# Mutations in a minibinder against 2-C-methyl-D-erythritol 2,4-cyclodiphosphate synthase

The binder covered a surface formed by a short strand and the surrounding helices and loops of 2-C-methyl-D-erythritol 2,4-cyclodiphosphate synthase from Bacillota. This surface combined hydrophobic side chains with serines, glutamates and exposed backbone groups.

Target sequence: MRIGQGYDVHRLVEGRDLILGGVKIPYEKGLLGHSDADVLVHAVMDALLGAAALGDIGQHFPDTDPAYAGISSIELLRHVGRLLSEHSYIIENIDATVIAQRPKLLSYRPKMAENIAEALGISPGQVSVKATTEEGLGFTGTGEGISAQAITLLTEVENYCYDKEMMASPGCGGCCPGRGCVSKRGLREKGQESRKSTGKAEAPDLQTLARHD

Starting binder, 69 residues in three helices: MSELEMHLEYSRRMLAAGSEDAPELYIARLKLQLAARRSGDPRLTRQAERVMRRMERRREEVFRARRAQ

Predicted structure:
């Protein structure tokens, strides 16, 4: 498992739209930057890239690359998601905080989490978006800027112990080899390999994304 | 059977069953990807690339269907 952390800050200015987590929020000011200045999405991207040891936003999306000109930060996040899959990473969860004195963000937070999850191809239940003030202190507390921070947990797919019901065939290579073809349910298997699986939490797992129903 | 052959069989079974488990489709595709990178068998690697594309299309169909809800 790998942990990553991201932090970003942008100045609030007149004449710009306020976009956070891909949501346009009514307000008299918006965030200054070269993109849509979505500080929350930028923090999430840096957390993901950091967890994967793939550098930062600037290394992947330089201002001089015409392929990304005019792209929203959510589209850049989709690209980060594809980079993670190319490097065989599984996103376990994302925990993010927006630090803003104004405007109030409570009603927008579910949509922010949905946009982030959709861009990454994960469940909204894997994305937490929180908001807090700075008690009127500092540049966020005085309304000069908005900051965001994010933490993510990744699993390398090589180390992931998969739902083993579908790997119950002889010579299962996706299991933990030293333990035979142990499924999640295999902790209770008595020598017959049933085609059922039993949940075993290694971390918040991706199986909750596509419920068995 | 080789590691790549095992992941190919598993992935084909998921596709044949019409799996709607997006996380398992994603994980299986990545395990197949790693097995293909480690393989020295170009025939099996070409099969793996085809199966990986089918799995990602299936996963995208699952997400598309969920967005319509």
């Amino acid at each position: 498992m790998r942990i990553g952390q991201g932090y970003d800050v942008h100045r609030l200015v007149e004449g710009r739209d306020l976009i956070l987590g891909g949501v346009k929020i009514p307000y008299e000011k918006g965030l200054l930057g070269h993109s849509d200045a979505d500080v929350l999405v930028h923090a999430v991207m840096d957390a993901l890239l950091g967890a994967a040891a793939l550098g930062d936003i600037g290394q992947h999306f330089p201002d001089t690359d015409p392929a990304y000109a005019g792209i929203s930060s959510i589209e850049l996040l989709r690209h980060v998601g594809r980079l993670l899959s190319e490097h065989s990473y599984i996103i376990e969860n994302i925990d993010a905080t927006v630090i803003a004195q104004r405007p109030k963000l409570l009603s927008y937070r579910p949509k922010m989490a949905e946009n982030i999850a959709e861009a990454l191809g994960i469940s909204p239940g894997q994305v937490s978006v929180k908001a807090t003030t700075e008690e009127g202190l500092g540049f966020t507390g005085t309304g000069e800027g908005i900051s965001a921070q994010a933490i993510t947990l990744l699993t390398e797919v090589e180390n992931y112990c998969y739902d083993k019901e579908m790997m119950a065939s002889p010579g299962c290579g996706g299991c933990c080899p030293g333990r035979g073809c142990v499924s999640k349910r295999g902790l209770r298997e008595k020598g017959q390999e049933s085609r059922k699986s039993t949940g075993k939490a290694e971390a918040p797992d991706l199986q909750t994304l596509a419920r068995h129903d | 059977m080789s590691e790549l052959e095992m992941h190919l069989e598993y992935s084909r079974r998921m596709l044949a069953a019409g799996s709607e488990d997006a996380p398992e489709l994603y994980i299986a595709r990545l395990k197949l990807q790693l097995a293909a990178r480690r393989s020295g068998d170009p025939r099996l690697t070409r099969q793996a690339e085809r199966v990986m594309r089918r799995m990602e299309r299936r996963r995208e169909e699952v997400f598309r269907a969920r967005r319509a809800q």

All structures and changes in binding came from computation, not from measurement. A script chose the mutations, and each variant was built from and compared with the incumbent, the best design up to that point. Mutated positions all belong to the binder.

## Q33N/L34Q

Q33N/L34Q, in helix 2, was disfavored by the calculation. Q33 had hydrogen-bonded to target S88 and the backbone of S85 and E86, whereas the shorter asparagine only grazed E86. L34 had rested against target S88, V157 and E158, of which glutamine kept only V157 as the pose shifted. Reduced reach and hydrophobicity may both have contributed. The starting design was retained.

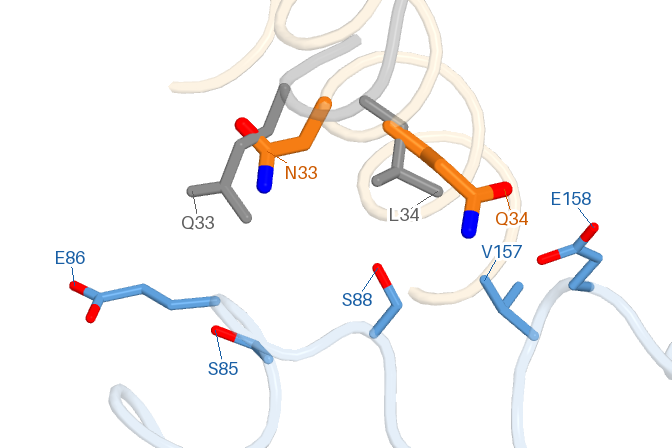
Q33N/L34Q near target S85, E86, S88, V157 and E158, with old side chains gray, new ones orange and target residues blue. Only one of the repeated predictions is pictured each time, with dashes for its possible hydrogen bonds; the description keeps to bonds found in a majority of the models.

## Y26T/I27V

The helix 2 variant Y26T/I27V was expected to be a weaker binder and was dropped. Y26 had lain against target S85 and I90 and hydrogen-bonded to the Y89 backbone, but threonine merely brushed target G121. Valine preserved the contacts of I27 with target I90, Y160 and Y162, making the missing tyrosine the likelier cause. The pose also moved, breaking hydrogen bonds from binder Q33 and R59.

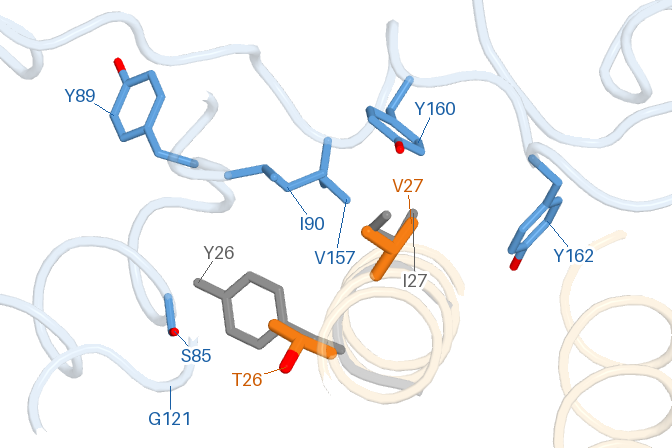
Y26T/I27V with target S85, Y89, I90, G121, Y160 and Y162.

## P23H/R66V

P23H/R66V left predicted binding about the same and was not adopted. Histidine added a hydrogen bond from helix 2 to target Y160, where proline had made no stable contact. Position 66, in helix 3, engaged the target in neither form. In the shifted pose, binder M6 lost target G173.

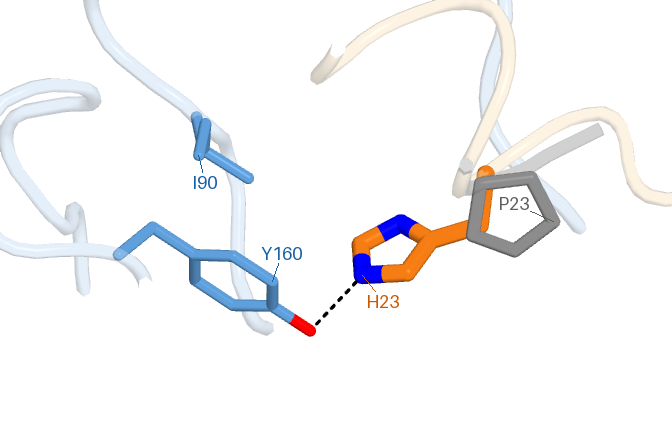
P23H beside target I90 and Y160, with the old binder superimposed on the new pose.

## M6K/L30N

The calculation disfavored M6K/L30N, leaving the incumbent unchanged. M6 in helix 1 had touched target G173, and L30 in helix 2 had nestled against target S85, S88 and V157. The variant could not be placed reliably, so its contacts were unknown. Exchanging nonpolar side chains for charged or polar ones plausibly disrupted packing.

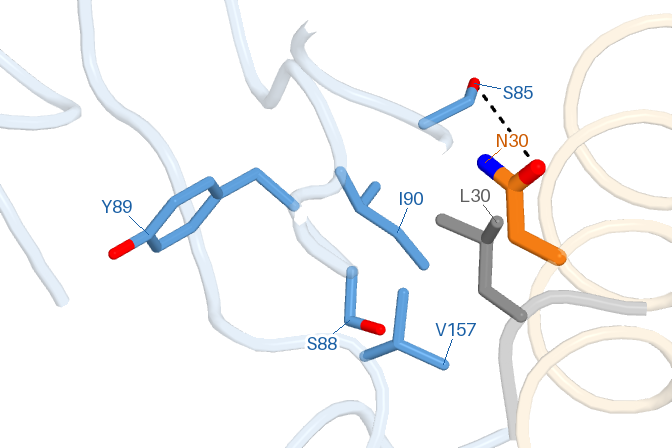
L30N with target S85, S88, Y89, I90 and V157.

## F63W

F63W, in helix 3, was expected to be a stronger binder and became the incumbent. Phenylalanine had contacted only target G121. Tryptophan extended across G121, I122 and S123 and hydrogen-bonded to the G121 backbone. Its larger ring and donor nitrogen apparently outweighed the losses in the new pose: the contact of binder M6 with target G173, and the salt bridge from binder R67 to target E118.

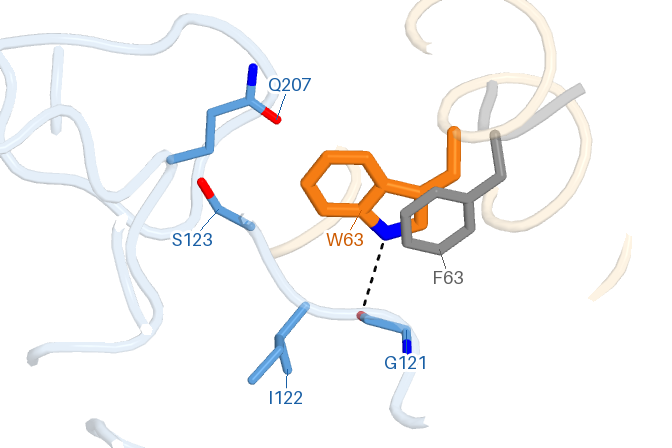
F63W with target G121, I122 and S123.

## Y10D/D21T

Y10D/D21T was strongly disfavored by the calculation and was discarded. Y10 in helix 1 had leaned against target Y162 and M166, while loop residue D21 had no lasting contact. No dependable pose emerged. A small carboxylate would suit that hydrophobic patch poorly, although an effect of the loop mutation could not be excluded.

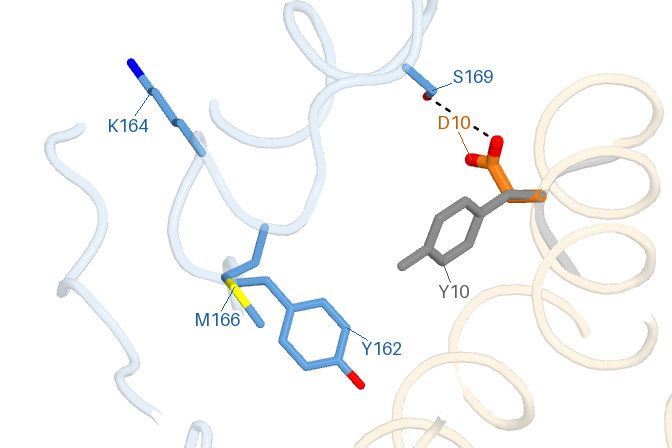
Y10D with target Y162, K164, M166 and S169.

## E20Y/R29Q

E20Y/R29Q was expected to be a much weaker binder and was not kept. The new loop tyrosine reached target M166, where glutamate had had no stable partner, and position 29 in helix 2 lost its marginal contact with target S85. These local changes did not explain so large an effect. The accompanying shift may have mattered more: despite gains elsewhere, binder Y26 lost target I90 and its hydrogen bond to the Y89 backbone.

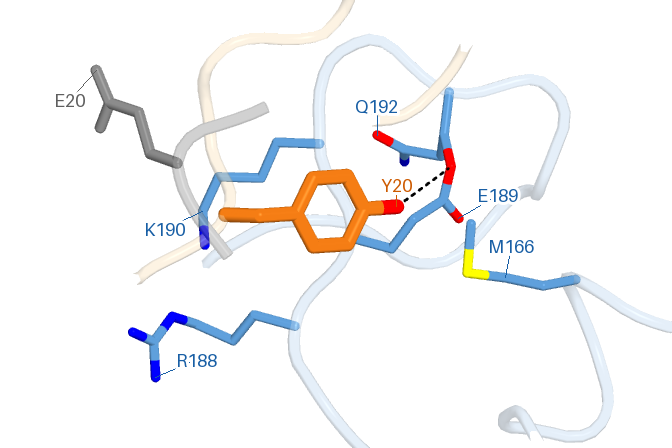
E20Y with target M166, R188, E189, K190 and Q192.

## A22L/P23F

The calculation favored A22L/P23F, and both mutations joined F63W in the incumbent. Neither helix 2 position had been in steady contact before. Leucine now met target S123, and phenylalanine lay against target Q126, Y160 and L187, suggesting that larger nonpolar side chains usefully extended the interface. As the pose adjusted, binder Y26 moved its hydrogen bond from the backbone of target Y89 to that of I91.

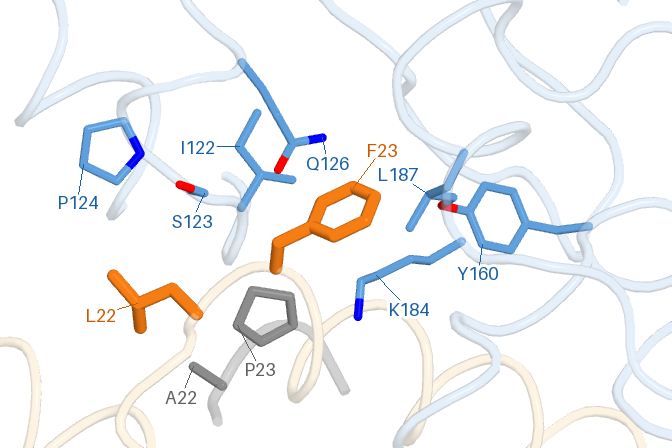
A22L/P23F with target S123, Q126, Y160 and L187.

## F23T/R38Y

With F23T/R38Y, the design was expected to be a far weaker binder, so the incumbent stood. Threonine only skimmed target Q126 and R185, forfeiting the aromatic packing of F23. Farther along helix 2, tyrosine abolished the salt bridge from R38 to target E158 and found no replacement. Either loss could have mattered, and binder L22 also parted from target S123.

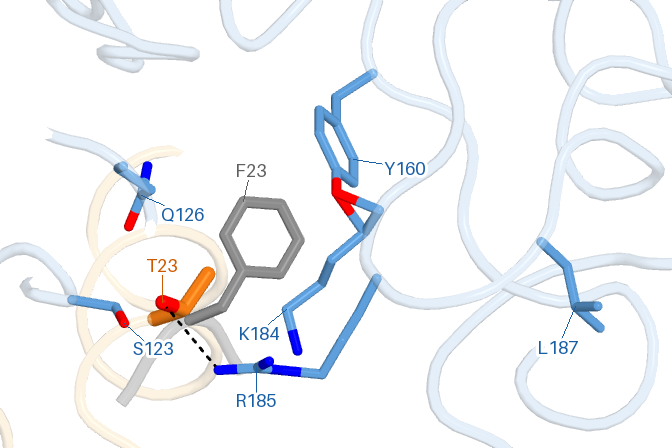
F23T with target Q126, Y160, R185 and L187.

## M6F/I27V

M6F/I27V was favored by the calculation and carried forward. Position 6 exchanged target C172 for M167, while valine maintained the contacts of isoleucine with target I90, Y160 and Y162. Binder R13 also gained target M167, and binder Q33 a hydrogen bond to the target S85 backbone. An aromatic ring pairs well with methionine, but neither mutation was tested alone.

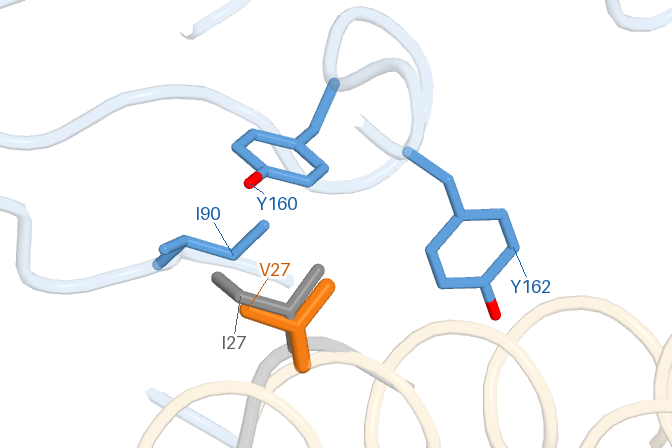
I27V with target I90, Y160 and Y162.

## E24K/L30Y

The helix 2 pair E24K/L30Y was heavily disfavored by the calculation and was rejected. E24 had lightly touched target Y162 and K164, whereas L30 had sat among target S85, I90 and V157. The variant's placement was too uncertain to assign contacts. Tyrosine may have been too bulky for the leucine site, and the new lysine may have repelled target K164.

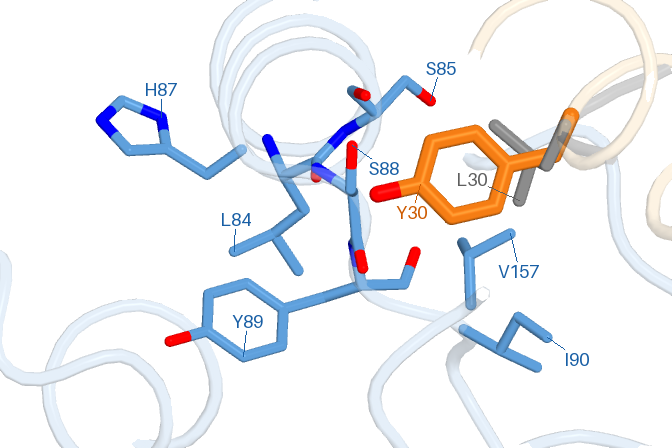
L30Y overlaid on the earlier design's pose, with target S85, S88, I90 and V157.

## R59S/W63H

R59S/W63H, in helix 3, was neither favored nor disfavored, and the incumbent remained. Serine gave up the contact of R59 with target G121. W63 had by now settled against target E114, A117, E118 and P124; histidine kept A117 and E118 and added a hydrogen bond to the I122 backbone. That bond may have compensated for the reduced packing.

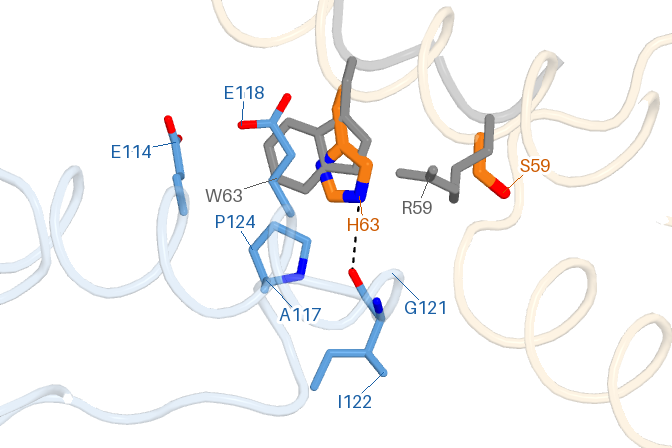
R59S/W63H with target E114, A117, E118, G121, I122 and P124.

## P42E

P42E was expected to bind about as well as the incumbent and was not retained. Neither proline nor glutamate at this helix 3 position made a stable target contact, consistent with the neutral result. Elsewhere, binder R37 gained a hydrogen bond to target S88, and binder R13 lost target M167.

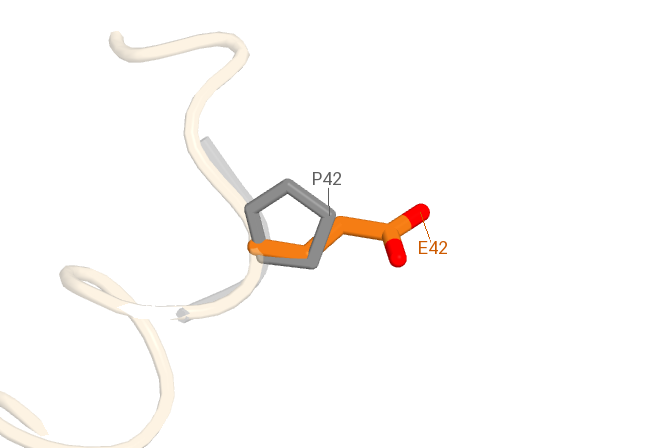
P42E with the old binder superimposed on the new pose and no target residue near enough to draw.

## R13Y/R66F

The calculation strongly disfavored R13Y/R66F, which was set aside. In helix 1, tyrosine lost the contact of R13 with target M167. In helix 3, phenylalanine lay against target E114 and P124 but could not reproduce the salt bridge that R66 now made with E114. The pose shifted, separating binder Y10 from target Y162 and M167. The lost charge pair and loosened helix 1 may both have been responsible.

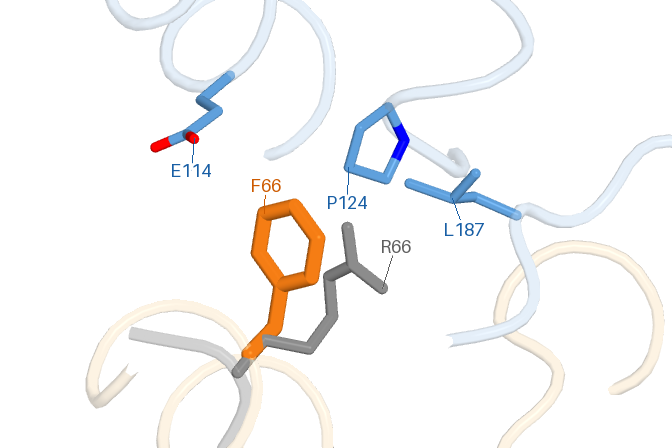
R66F with target E114, P124 and L187, the old binder overlaid on the new pose.

## Y10F/F23K

Y10F/F23K was expected to be a weaker binder and was not adopted. At position 10, phenylalanine kept target Y162 and M166 but not M167. At position 23, lysine retained target Y160, lost Q126 and formed a salt bridge with E92. The new charge pair apparently did not offset the losses, which included the hydrogen bond from binder Y26 to the target I91 backbone.

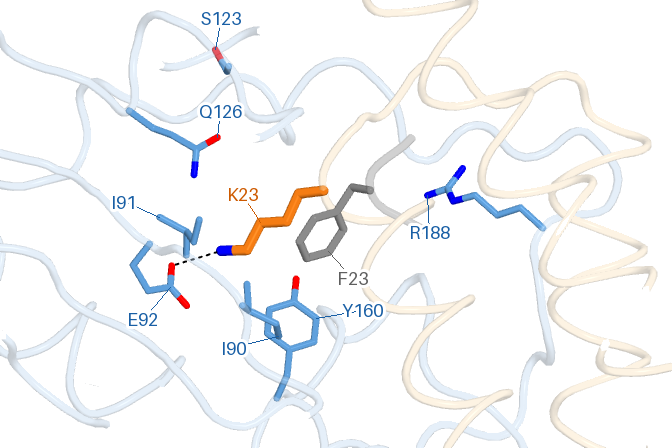
F23K with target I91, E92, S123, Q126 and Y160.

## F6W/R59K

F6W/R59K was favored by the calculation and became the incumbent. Tryptophan rested on target Y162, where phenylalanine had contacted M167. Lysine hydrogen-bonded to the backbone of target G121, which arginine had simply touched in the preceding incumbent. As the pose moved, binder R37 gained a hydrogen bond to target S88, while binder Y10 and R13 left M167. Aromatic pairing and the added hydrogen bonds could each have helped.

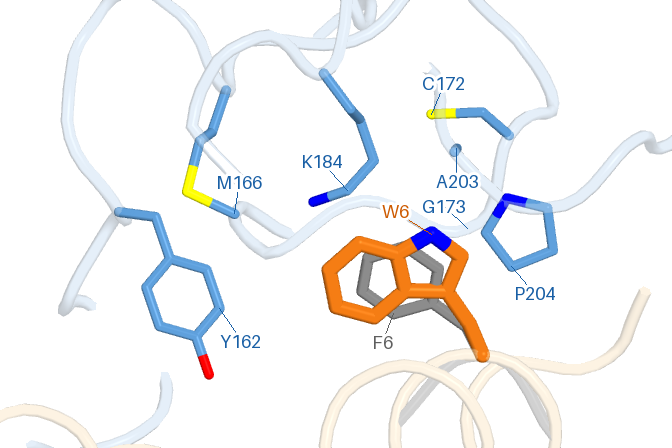
F6W with target Y162, M166, C172 and P204, the old binder superimposed on the new pose.

## The design carrying M6W/A22L/P23F/I27V/R59K/F63W

This incumbent was the best design overall and was expected to be a far stronger binder than the starting one. Its interface was predicted with confidence.

Final sequence: MSELEWHLEYSRRMLAAGSEDLFELYVARLKLQLAARRSGDPRLTRQAERVMRRMERRKEEVWRARRAQ

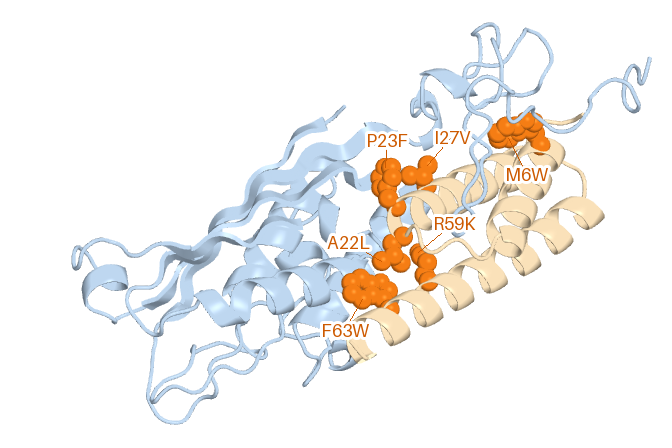
The final complex, with the target pale blue, the binder pale orange and side chains that differ from the start as orange spheres.

## What the predictions favored

Helix 2 carried the core of the modelled interface. The predictions favored nonpolar side chains at binder positions 22, 27, 30 and 34, facing target S123, I90, Y162 and V157, and an aromatic ring at 23 against target Y160. Binder Y26 combined packing with a hydrogen bond to the target backbone. Long polar side chains surrounded this core, with binder K31, Q33 and R37 bonding to backbone groups and R38 pairing with target E158.

On the flanks, the preferred design placed aromatic binder residues W6 and Y10 against target Y162, and W63 beside target A117 and P124. Binder K59 reached the target G121 backbone, while binder R66 and R67 complemented target E114 and E118.

Most mutations came in pairs, so the cautions for individual positions remained inferences. The predictions argued against small or charged replacements for the rings at binder positions 10, 23 and 26, polar or oversized residues at 30, and removal of arginines engaged in salt bridges. A new peripheral contact was not favored where the binder also lost its packing between Y26 and target I90.